# Mutating an antibody Fv against ribosomal protein bS16

The target is the bacterial small ribosomal subunit protein bS16: MVKLRMTKTGRNRHMTFRLVAADSRSPRDGRHIELLGHYDPHQKDNARKFSFDRERVEYWLGKGAQPSILVWSLLRKHGINKKTAGETRKKLSGKPA

The starting Fv, with its heavy chain (HC) and light chain (LC) each numbered sequentially: VH: QVQLQESGPGLVKPSETLSLTCTVSGFPVSSGYWHWVRQAPGKGLEWLGVIGSSGNTDYNTPFTSRLTISVDTSKNQFSLKLSSVTAADTAVYYCARDNFSYFDHWGQGTLVTVSS VL: EIVLTQSPDFQSVTPKEKVTITCRASQSLYNVLHWYQQKPDQSPKLLIKHASTLESGIPSRFSGSGSGTDFTLTINSLEAEDAATYYCQQYLMESVTFGQGTKLEIK

Modelled complex:
């Protein structure tokens, strides 16, 4: 099973995070499948606070990947629906390209 | 429009430190992940390392003892220092921006020759 | 360490010919494999991302396929300007690796 989770970068008091797709069966190694985004909660410019590859996030959500609570709260604020973001969802929202 | 440009000396003596700077325009260096990649004459691409917005770095294993990547947010630049160079470090050096898993913007590259 | 092995290392080709380049990964990349073109004396240029998605501005004669460990870049009707070296690339597990490159020359 694939999870969408935040991985802390560094051990300093200015914590930043990476949004990653990761295999839930190997959480100890900290290895991830794909880097999907960057999150700096201390960034004052909201446009620079959280950035992510929307297409790849929707790809993984469509494959049944489960976002952590923090990841979901951030993705929801940026227009990602809780529904699985697959080909079926795009058909229901509009005509295919 | 994002642009990257390498700058620095084209000639470095053996045992000295190779020092390069990448100037970024059109995107704040504080908001991305920035890479150095090199290519020896006639050879393939070799990844050196990355620096993120927090100053966190990852270096390719052969370079961990010699490589330092740093960022200067006030100048919108990031830099490479490679110590104790030899002729094997002669290469074209590229800076690049990742778009998470791939590189969507590259500098033009700068040739650095290690020679006495 | 993830090793990317390209084939062939070199191919001499005729314009209008269909050309296929392969990249084999030492472990599954799912579809997280990207292709670059590098012309002589130029920086690499992204062609295909995530195995099969064509980058904006890239001619439709380029296509990519594959998943897991086996990936293919195809040029359906080669043009003279496609003479270049082609690289596959992955960024799994906090490190970047490139294939060794495939050089295409025009006859």
């Amino acid at each position: 099973m694939v999870k969408l989770r935040m991985t802390k970068t560094g051990r300093n008091r200015h914590m930043t995070f990476r949004l990653v797709a990761a295999d839930s069966r190997s959480p100890r190694d900290g290895r991830h499948i794909e880097l999907l985004g960057h999150y700096d909660p201390h960034q004052k410019d909201n446009a620079r606070k959280f950035s992510f590859d929307r297409e790849r996030v929707e790809y993984w959500l469509g494959k049944g990947a489960q976002p952590s609570i923090l990841v979901w709260s951030l993705l929801r604020k940026h227009g990602i629906n809780k529904k699985t973001a697959g080909e079926t969802r795009k058909k229901l929202s509009g005509k295919p390209a | 429009q994002v642009q990257l440009q390498e700058s620095g000396p084209g000639l470095v003596k053996p045992s000295e430190t190779l020092s390069l700077t990448c100037t970024v325009s059109g995107f704040p260096v504080s908001s991305g992940y920035w890479h150095w990649v090199r290519q020896a004459p006639g050879k393939g691409l070799e990844w050196l390392g990355v620096i993120g917005s927090s100053g966190n770095t990852d270096y390719n294993t052969p370079f961990t003892s010699r490589l330092t990547i740093s960022v200067d947010t006030s100048k919108n630049q990031f830099s490479l220092k490679l110590s104790s160079v030899t002729a094997a470090d002669t290469a074209v050096y590229y800076c690049a921006r990742d778009n998470f898993s791939y590189f969507d913007h590259w500098g033009q590259g700068t040739l650095v020759t290690v020679s006495s | 360490e993830i090793v990317l092995t390209q084939s062939p290392d070199f191919q001499s080709v005729t314009p209008k010919e269909k050309v296929t380049i392969t990249c084999r990964a030492s472990q599954s990349l799912y579809n997280v494999l990207h292709w670059y073109q590098q012309k002589p004396d130029q920086s690499p240029k992204l062609l295909i991302k995530h195995a099969s998605t064509l980058e904006s501005g890239i001619p439709s004669r380029f296509s990519g396929s594959g998943s897991g460990t086996d990936f293919t870049l195809t040029i359906n009707s080669l043009e003279a300007e496609d003479a270049a070296t082609y690289y596959c690339q992955q960024y799994l597990m906090e490190s970047v690796t490139f294939g060794q490159g495939t050089k295409l020359e025009i006859k």

All structures and binding effects described here are computed, not measured.

Trial 1. LC Glu94Gly removes a CDR-L3 side chain that only grazes target Arg18 and His32. The variant ranks about level with its parent, the starting design, which stays in place. Glycine remains at the fringe of target Arg18, and LC Gln27 gains a hydrogen bond to target Arg31. The glutamate probably contributes little.

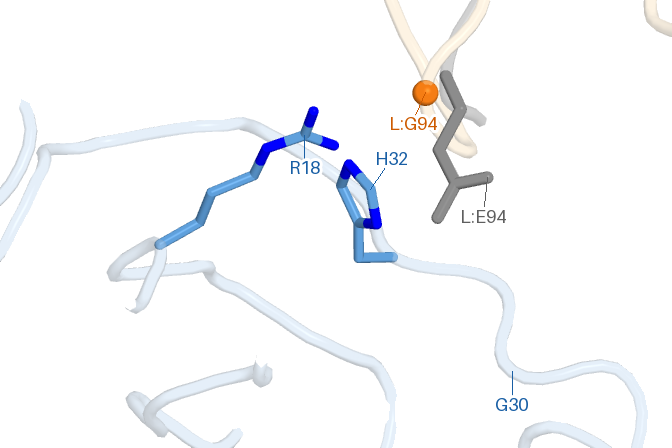
LC Glu94Gly, with the old side chain in gray, the new residue in orange, and target Arg18, Gly30 and His32 in blue. In every panel, a dashed line is a polar contact in that particular model; a bond that most other predictions lack is treated as absent in the text.

Trial 2. LC Asn31Asp puts a charge on a CDR-L1 residue that hydrogen bonds to Arg56, on a target helix. The mutation is computed to be favorable and joins the parent. Aspartate forms a salt bridge with that arginine, and HC Ser30 gains a hydrogen bond to target Arg48. The new charge pair likely outweighs repulsion from nearby target Glu34.

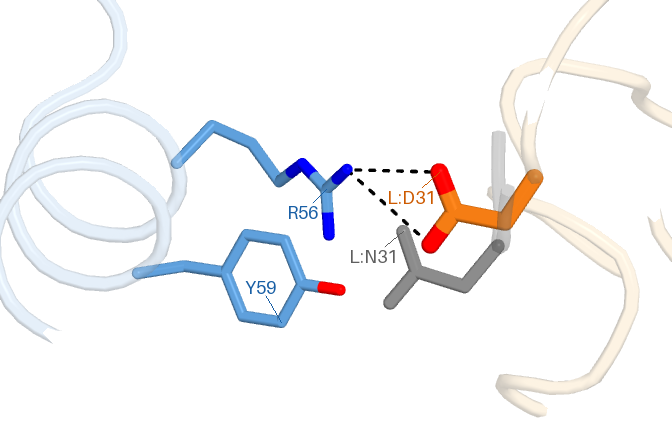
LC Asn31Asp with target Arg56 and Tyr59.

Trial 3. In CDR-L3, LC Leu92Pro replaces a leucine resting against His32, in a target loop. The result is a predicted gain, and it is carried forward. Proline hardly reaches that histidine, while LC His50 picks up a hydrogen bond to target Arg56. Because proline restricts the backbone, the benefit may come from loop shape more than direct contact.

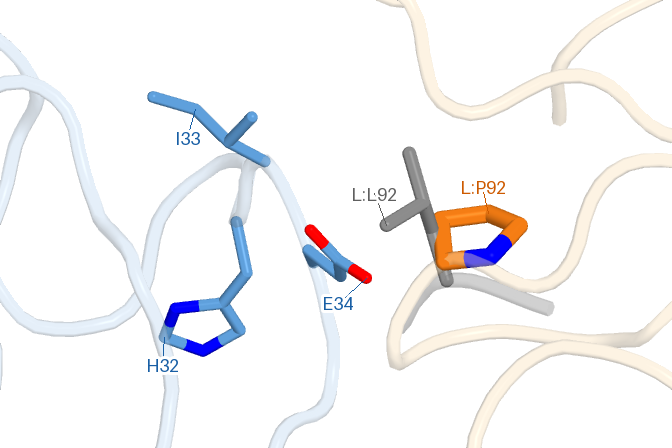
LC Leu92Pro with target His32, Ile33 and Glu34.

Trial 4. HC Phe100Ser changes the CDR-H3 residue that lies across target strand residues Leu35, Leu36, Gly37, His38, Ser51 and Phe52, along with neighboring Asp53. The variant is predicted to bind far worse and is dropped. No reliable bound arrangement emerges, which suggests that a small polar side chain cannot replace the ring's broad packing.

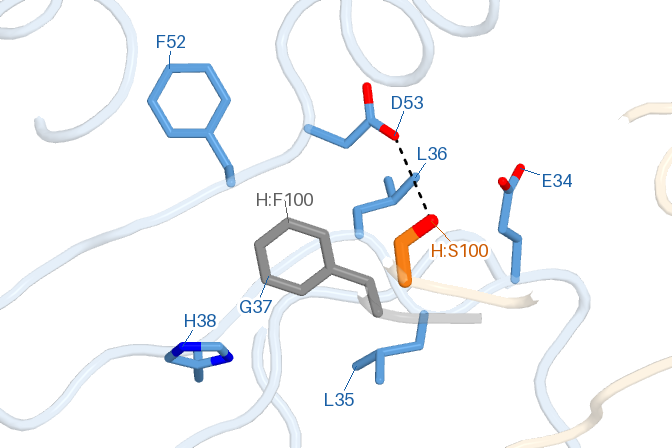
HC Phe100Ser with target Glu34 through His38, Phe52 and Asp53.

Trial 5. LC Asp31Trp exchanges the aspartate paired with target Arg56 for a large aromatic residue. A large predicted loss follows, so aspartate stays. The complex cannot be modelled with confidence. Tryptophan gives up the negative charge, and its bulk may be hard to fit beside the target helix.

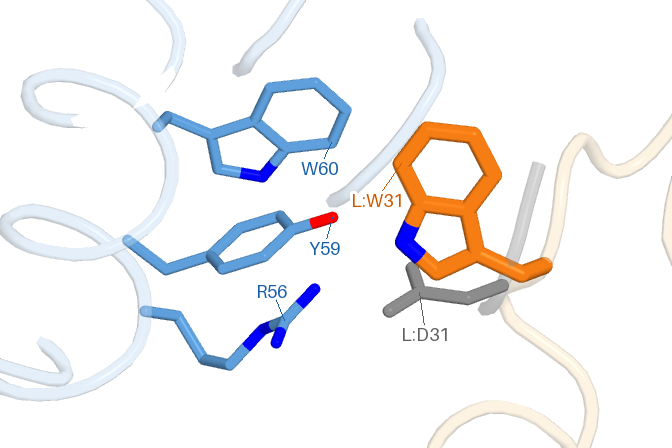
LC Asp31Trp with target Arg56, Tyr59 and Trp60.

Trial 6. HC Phe100Val puts a branched aliphatic side chain in place of the ring covering the target's strands. It ranks lower than the parent and is set aside. Valine keeps target Leu35, Leu36 and Gly37 but loses His38, Ser51, Phe52 and Asp53. A new backbone hydrogen bond between LC Met93 and target Arg18 apparently cannot make up for the shorter reach.

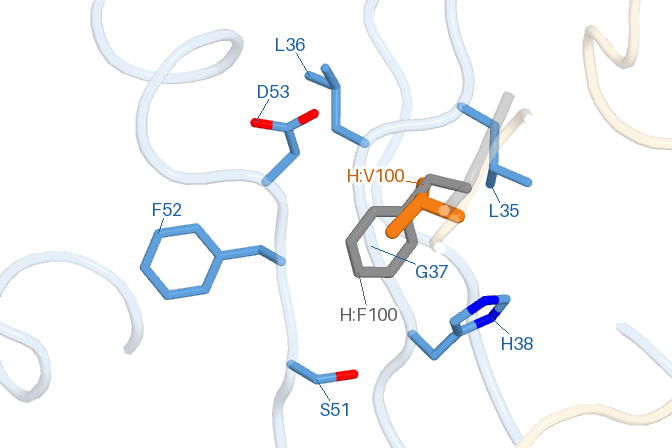
HC Phe100Val with target Leu35 through His38 and Ser51 through Asp53.

Trial 7. LC Val32Trp enlarges a CDR-L1 residue that sits against target Ile33 and Glu34. This is computed to be strongly unfavorable, and the parent keeps valine. The Fv's placement on the target becomes uncertain, possibly because an indole ring needs more room than this site offers.

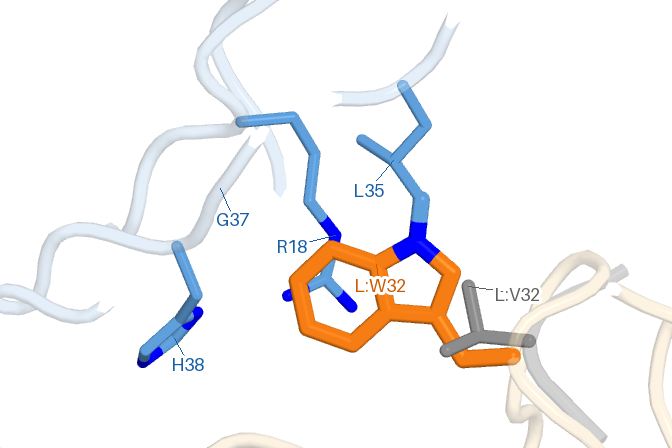
LC Val32Trp, with the parent overlaid on the new pose, and target Arg18, Leu35, Gly37 and His38.

Trial 8. In CDR-H1, HC Tyr33Arg replaces a ring that leans on target His38. Predicted binding is essentially unchanged, and tyrosine is retained. Arginine contacts target Leu35 but brings its positive charge close to target Arg18, while HC Ser54 gains packing against target Thr16. These effects may roughly cancel.

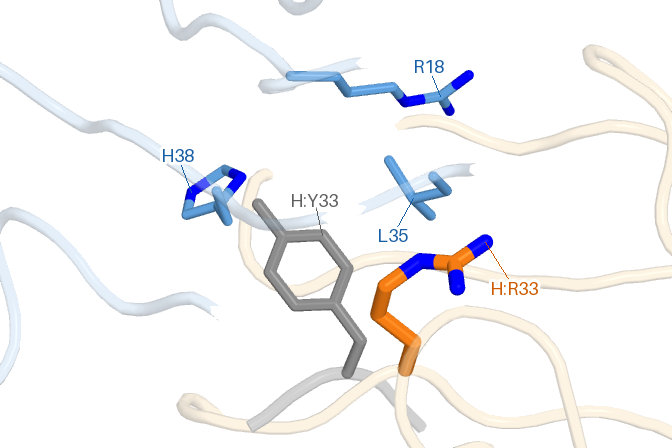
HC Tyr33Arg with target Arg18, Leu35 and His38.

Trial 9. HC Phe100Tyr adds a hydroxyl to the ring spanning target Leu35 through His38 and Ser51 through Asp53. The variant is predicted to bind worse and is not kept. Tyrosine preserves all those contacts and adds a hydrogen bond to the backbone of target Phe52, so the contacts alone do not explain the loss. Stripping water from the hydroxyl may cost more than the bond returns.

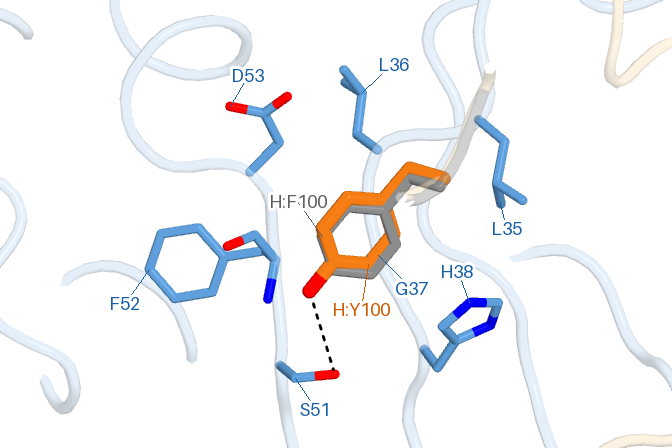
HC Phe100Tyr with target Leu35 through His38 and Ser51 through Asp53.

Trial 10. LC Val32Asn places a polar amide where valine meets target Ile33 and Glu34. It ranks far lower, leaving the parent unchanged. There is no trustworthy pose to inspect. Since asparagine is close to valine in size, the position probably depends on nonpolar character as well as fit.

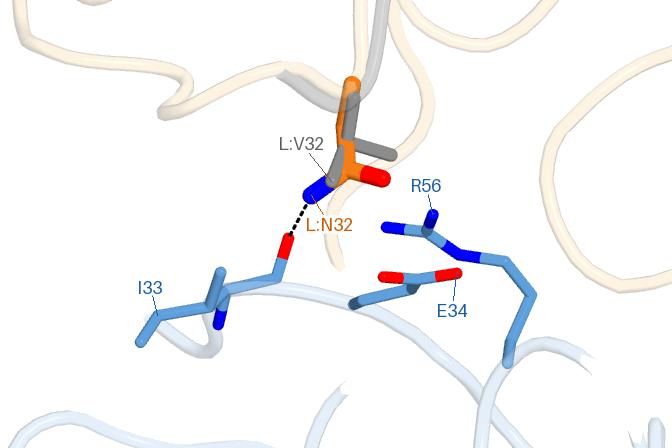
LC Val32Asn with target Ile33, Glu34 and Arg56.

Trial 11. LC Pro92Tyr swaps the proline that skims target His32 for an aromatic residue. The outcome is a predicted loss, and proline remains. Tyrosine lies against target Arg31 and His32, hydrogen bonding to the arginine and to the histidine's backbone, and HC Pro28 gains contact with target Arg48. A lower rank despite these additions fits the idea that proline's backbone constraint matters more here.

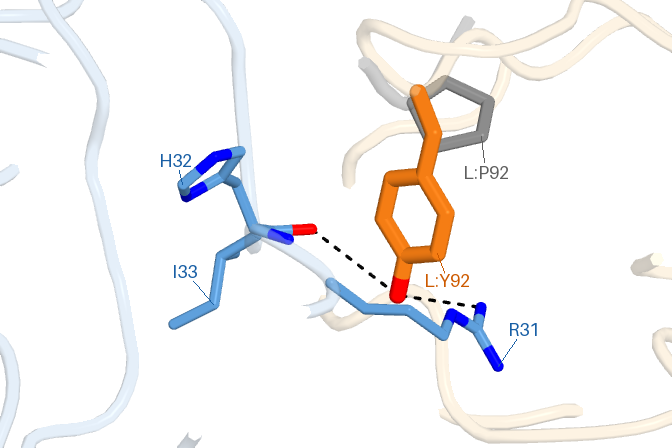
LC Pro92Tyr with target Arg31, His32 and Ile33.

Trial 12. HC Phe100Ala trims the side chain spread over the target's strands to a methyl group. The mutation is computed to be highly unfavorable and is discarded. Alanine reaches only target Leu36, and the lost packing is the likely cause.

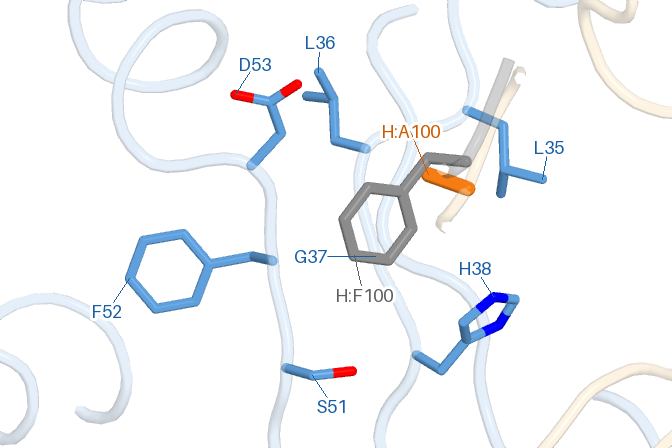
HC Phe100Ala with target Leu35 through His38 and Ser51 through Asp53.

Trial 13. HC Ser53Leu alters a CDR-H2 serine that has no consistent contact with the target. The variant is predicted to bind better and becomes the parent. Leucine settles against target Thr16 and His38. Target Arg18 gains packing from HC Tyr33 and a hydrogen bond from LC Tyr91, while target Arg48 trades hydrogen bonds with HC Ser30 and HC Ser31 for contact with HC Pro28. Covering more strand surface plausibly helps, though the surrounding shifts may contribute too.

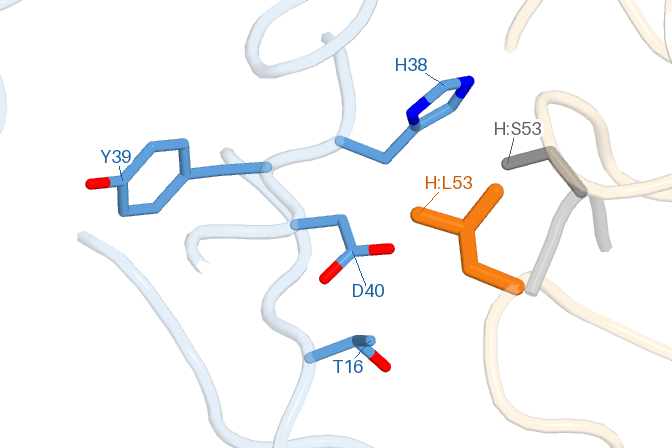
HC Ser53Leu with target Thr16, His38, Tyr39 and Asp40.

Trial 14. LC Ser28Asp adds a negative charge at a CDR-L1 position that makes a backbone hydrogen bond to target Arg31. The ranking barely moves, so serine stays. Aspartate keeps the same bond and forms no salt bridge, suggesting that the side chain matters little.

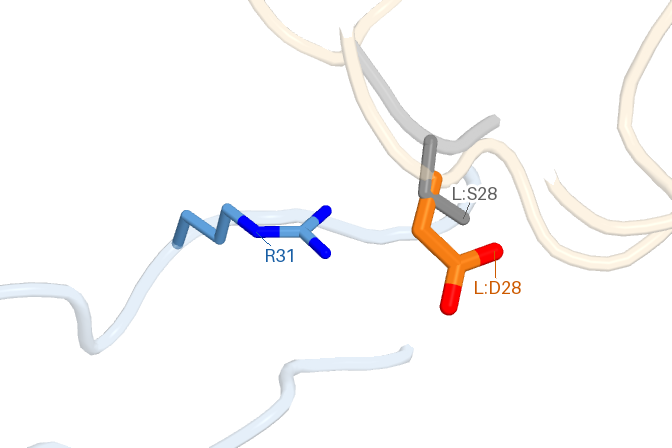
LC Ser28Asp with target Arg31.

Trial 15. LC Ser28Glu puts a longer acid in place of the same serine, next to target Arg31. It is computed to be neutral and is not adopted. Again only the backbone hydrogen bond appears, so extra reach does not seem to create a charge pair.

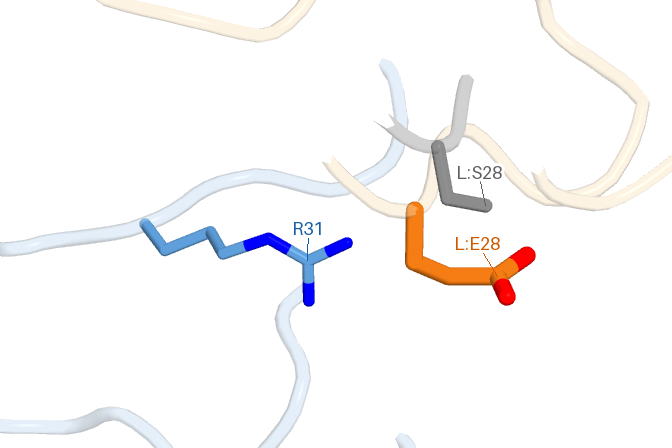
LC Ser28Glu with target Arg31.

Trial 16. In CDR-L3, LC Met93His replaces a methionine lying along target Arg31 and His32. The variant ranks about the same, and the parent stands. Histidine touches and hydrogen bonds to target His32 but no longer packs against Arg31, perhaps an even trade.

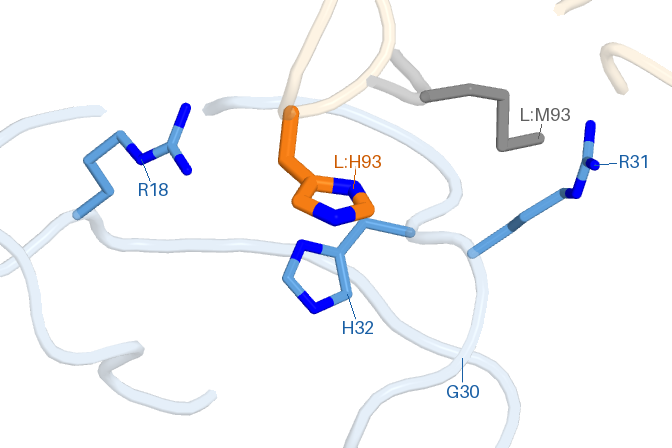
LC Met93His, with the parent overlaid on the new pose, and target Arg18, Gly30, Arg31 and His32.

Trial 17. HC Tyr102Met changes a CDR-H3 tyrosine that only brushes target Asp53. It is predicted to bind worse, so tyrosine is kept. Methionine makes no lasting contact with the target. Losing so slight a contact hardly explains the result, and the ring may instead help support CDR-H3.

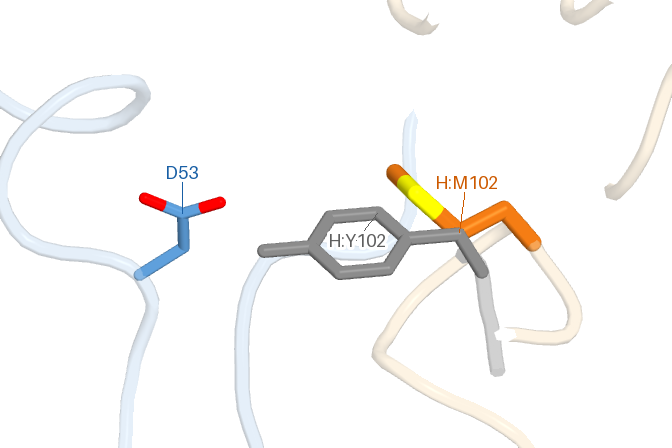
HC Tyr102Met with target Asp53.

Trial 18. HC Phe100Gly removes the whole side chain that bridges the target's strands. The predicted loss is large, and phenylalanine stays. No dependable pose is found, probably because the packing is gone and the loop is more flexible.

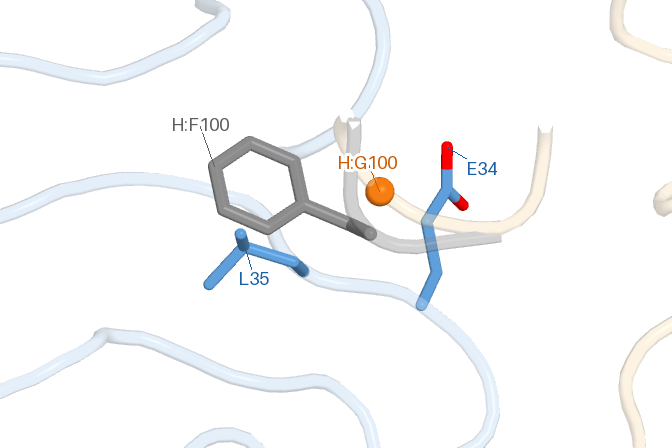
HC Phe100Gly, with the parent overlaid on the new pose, and target Glu34 and Leu35.

The best design of the series is the variant from trial 13, carrying LC Asn31Asp, LC Leu92Pro and HC Ser53Leu. It ranks far higher than the start, and its interface is predicted with confidence.

Its sequence is: VH: QVQLQESGPGLVKPSETLSLTCTVSGFPVSSGYWHWVRQAPGKGLEWLGVIGLSGNTDYNTPFTSRLTISVDTSKNQFSLKLSSVTAADTAVYYCARDNFSYFDHWGQGTLVTVSS VL: EIVLTQSPDFQSVTPKEKVTITCRASQSLYDVLHWYQQKPDQSPKLLIKHASTLESGIPSRFSGSGSGTDFTLTINSLEAEDAATYYCQQYPMESVTFGQGTKLEIK

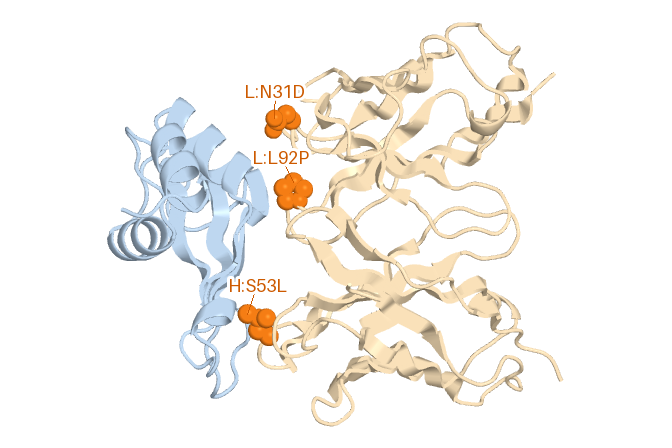
The whole final complex, with the target in pale blue, the binder in pale orange and side chains that differ from the start as orange spheres.

Against bS16, the predictions favor nonpolar packing on the target's strands. HC position 100 calls for phenylalanine, which covers target Leu35 through His38 and Ser51 through Asp53. LC position 32 suits a compact, nonpolar valine beside target Glu34, and HC position 53 does better with a leucine that reaches target Thr16 and His38.

Around that core, they favor aspartate at LC 31 to pair with target Arg56. Proline at LC 92 and tyrosine at HC 102 are also preferred, perhaps for shaping their loops. LC 28, LC 93, LC 94 and HC 33 tolerate the replacements tried, without predicted benefit.

The predictions argue against shrinking HC Phe100 or adding a hydroxyl to it, against tryptophan at LC 31 or LC 32, and against a polar amide at LC 32. Extra hydrogen bonds alone are a poor guide, since tyrosine adds them at both HC 100 and LC 92 and still ranks lower.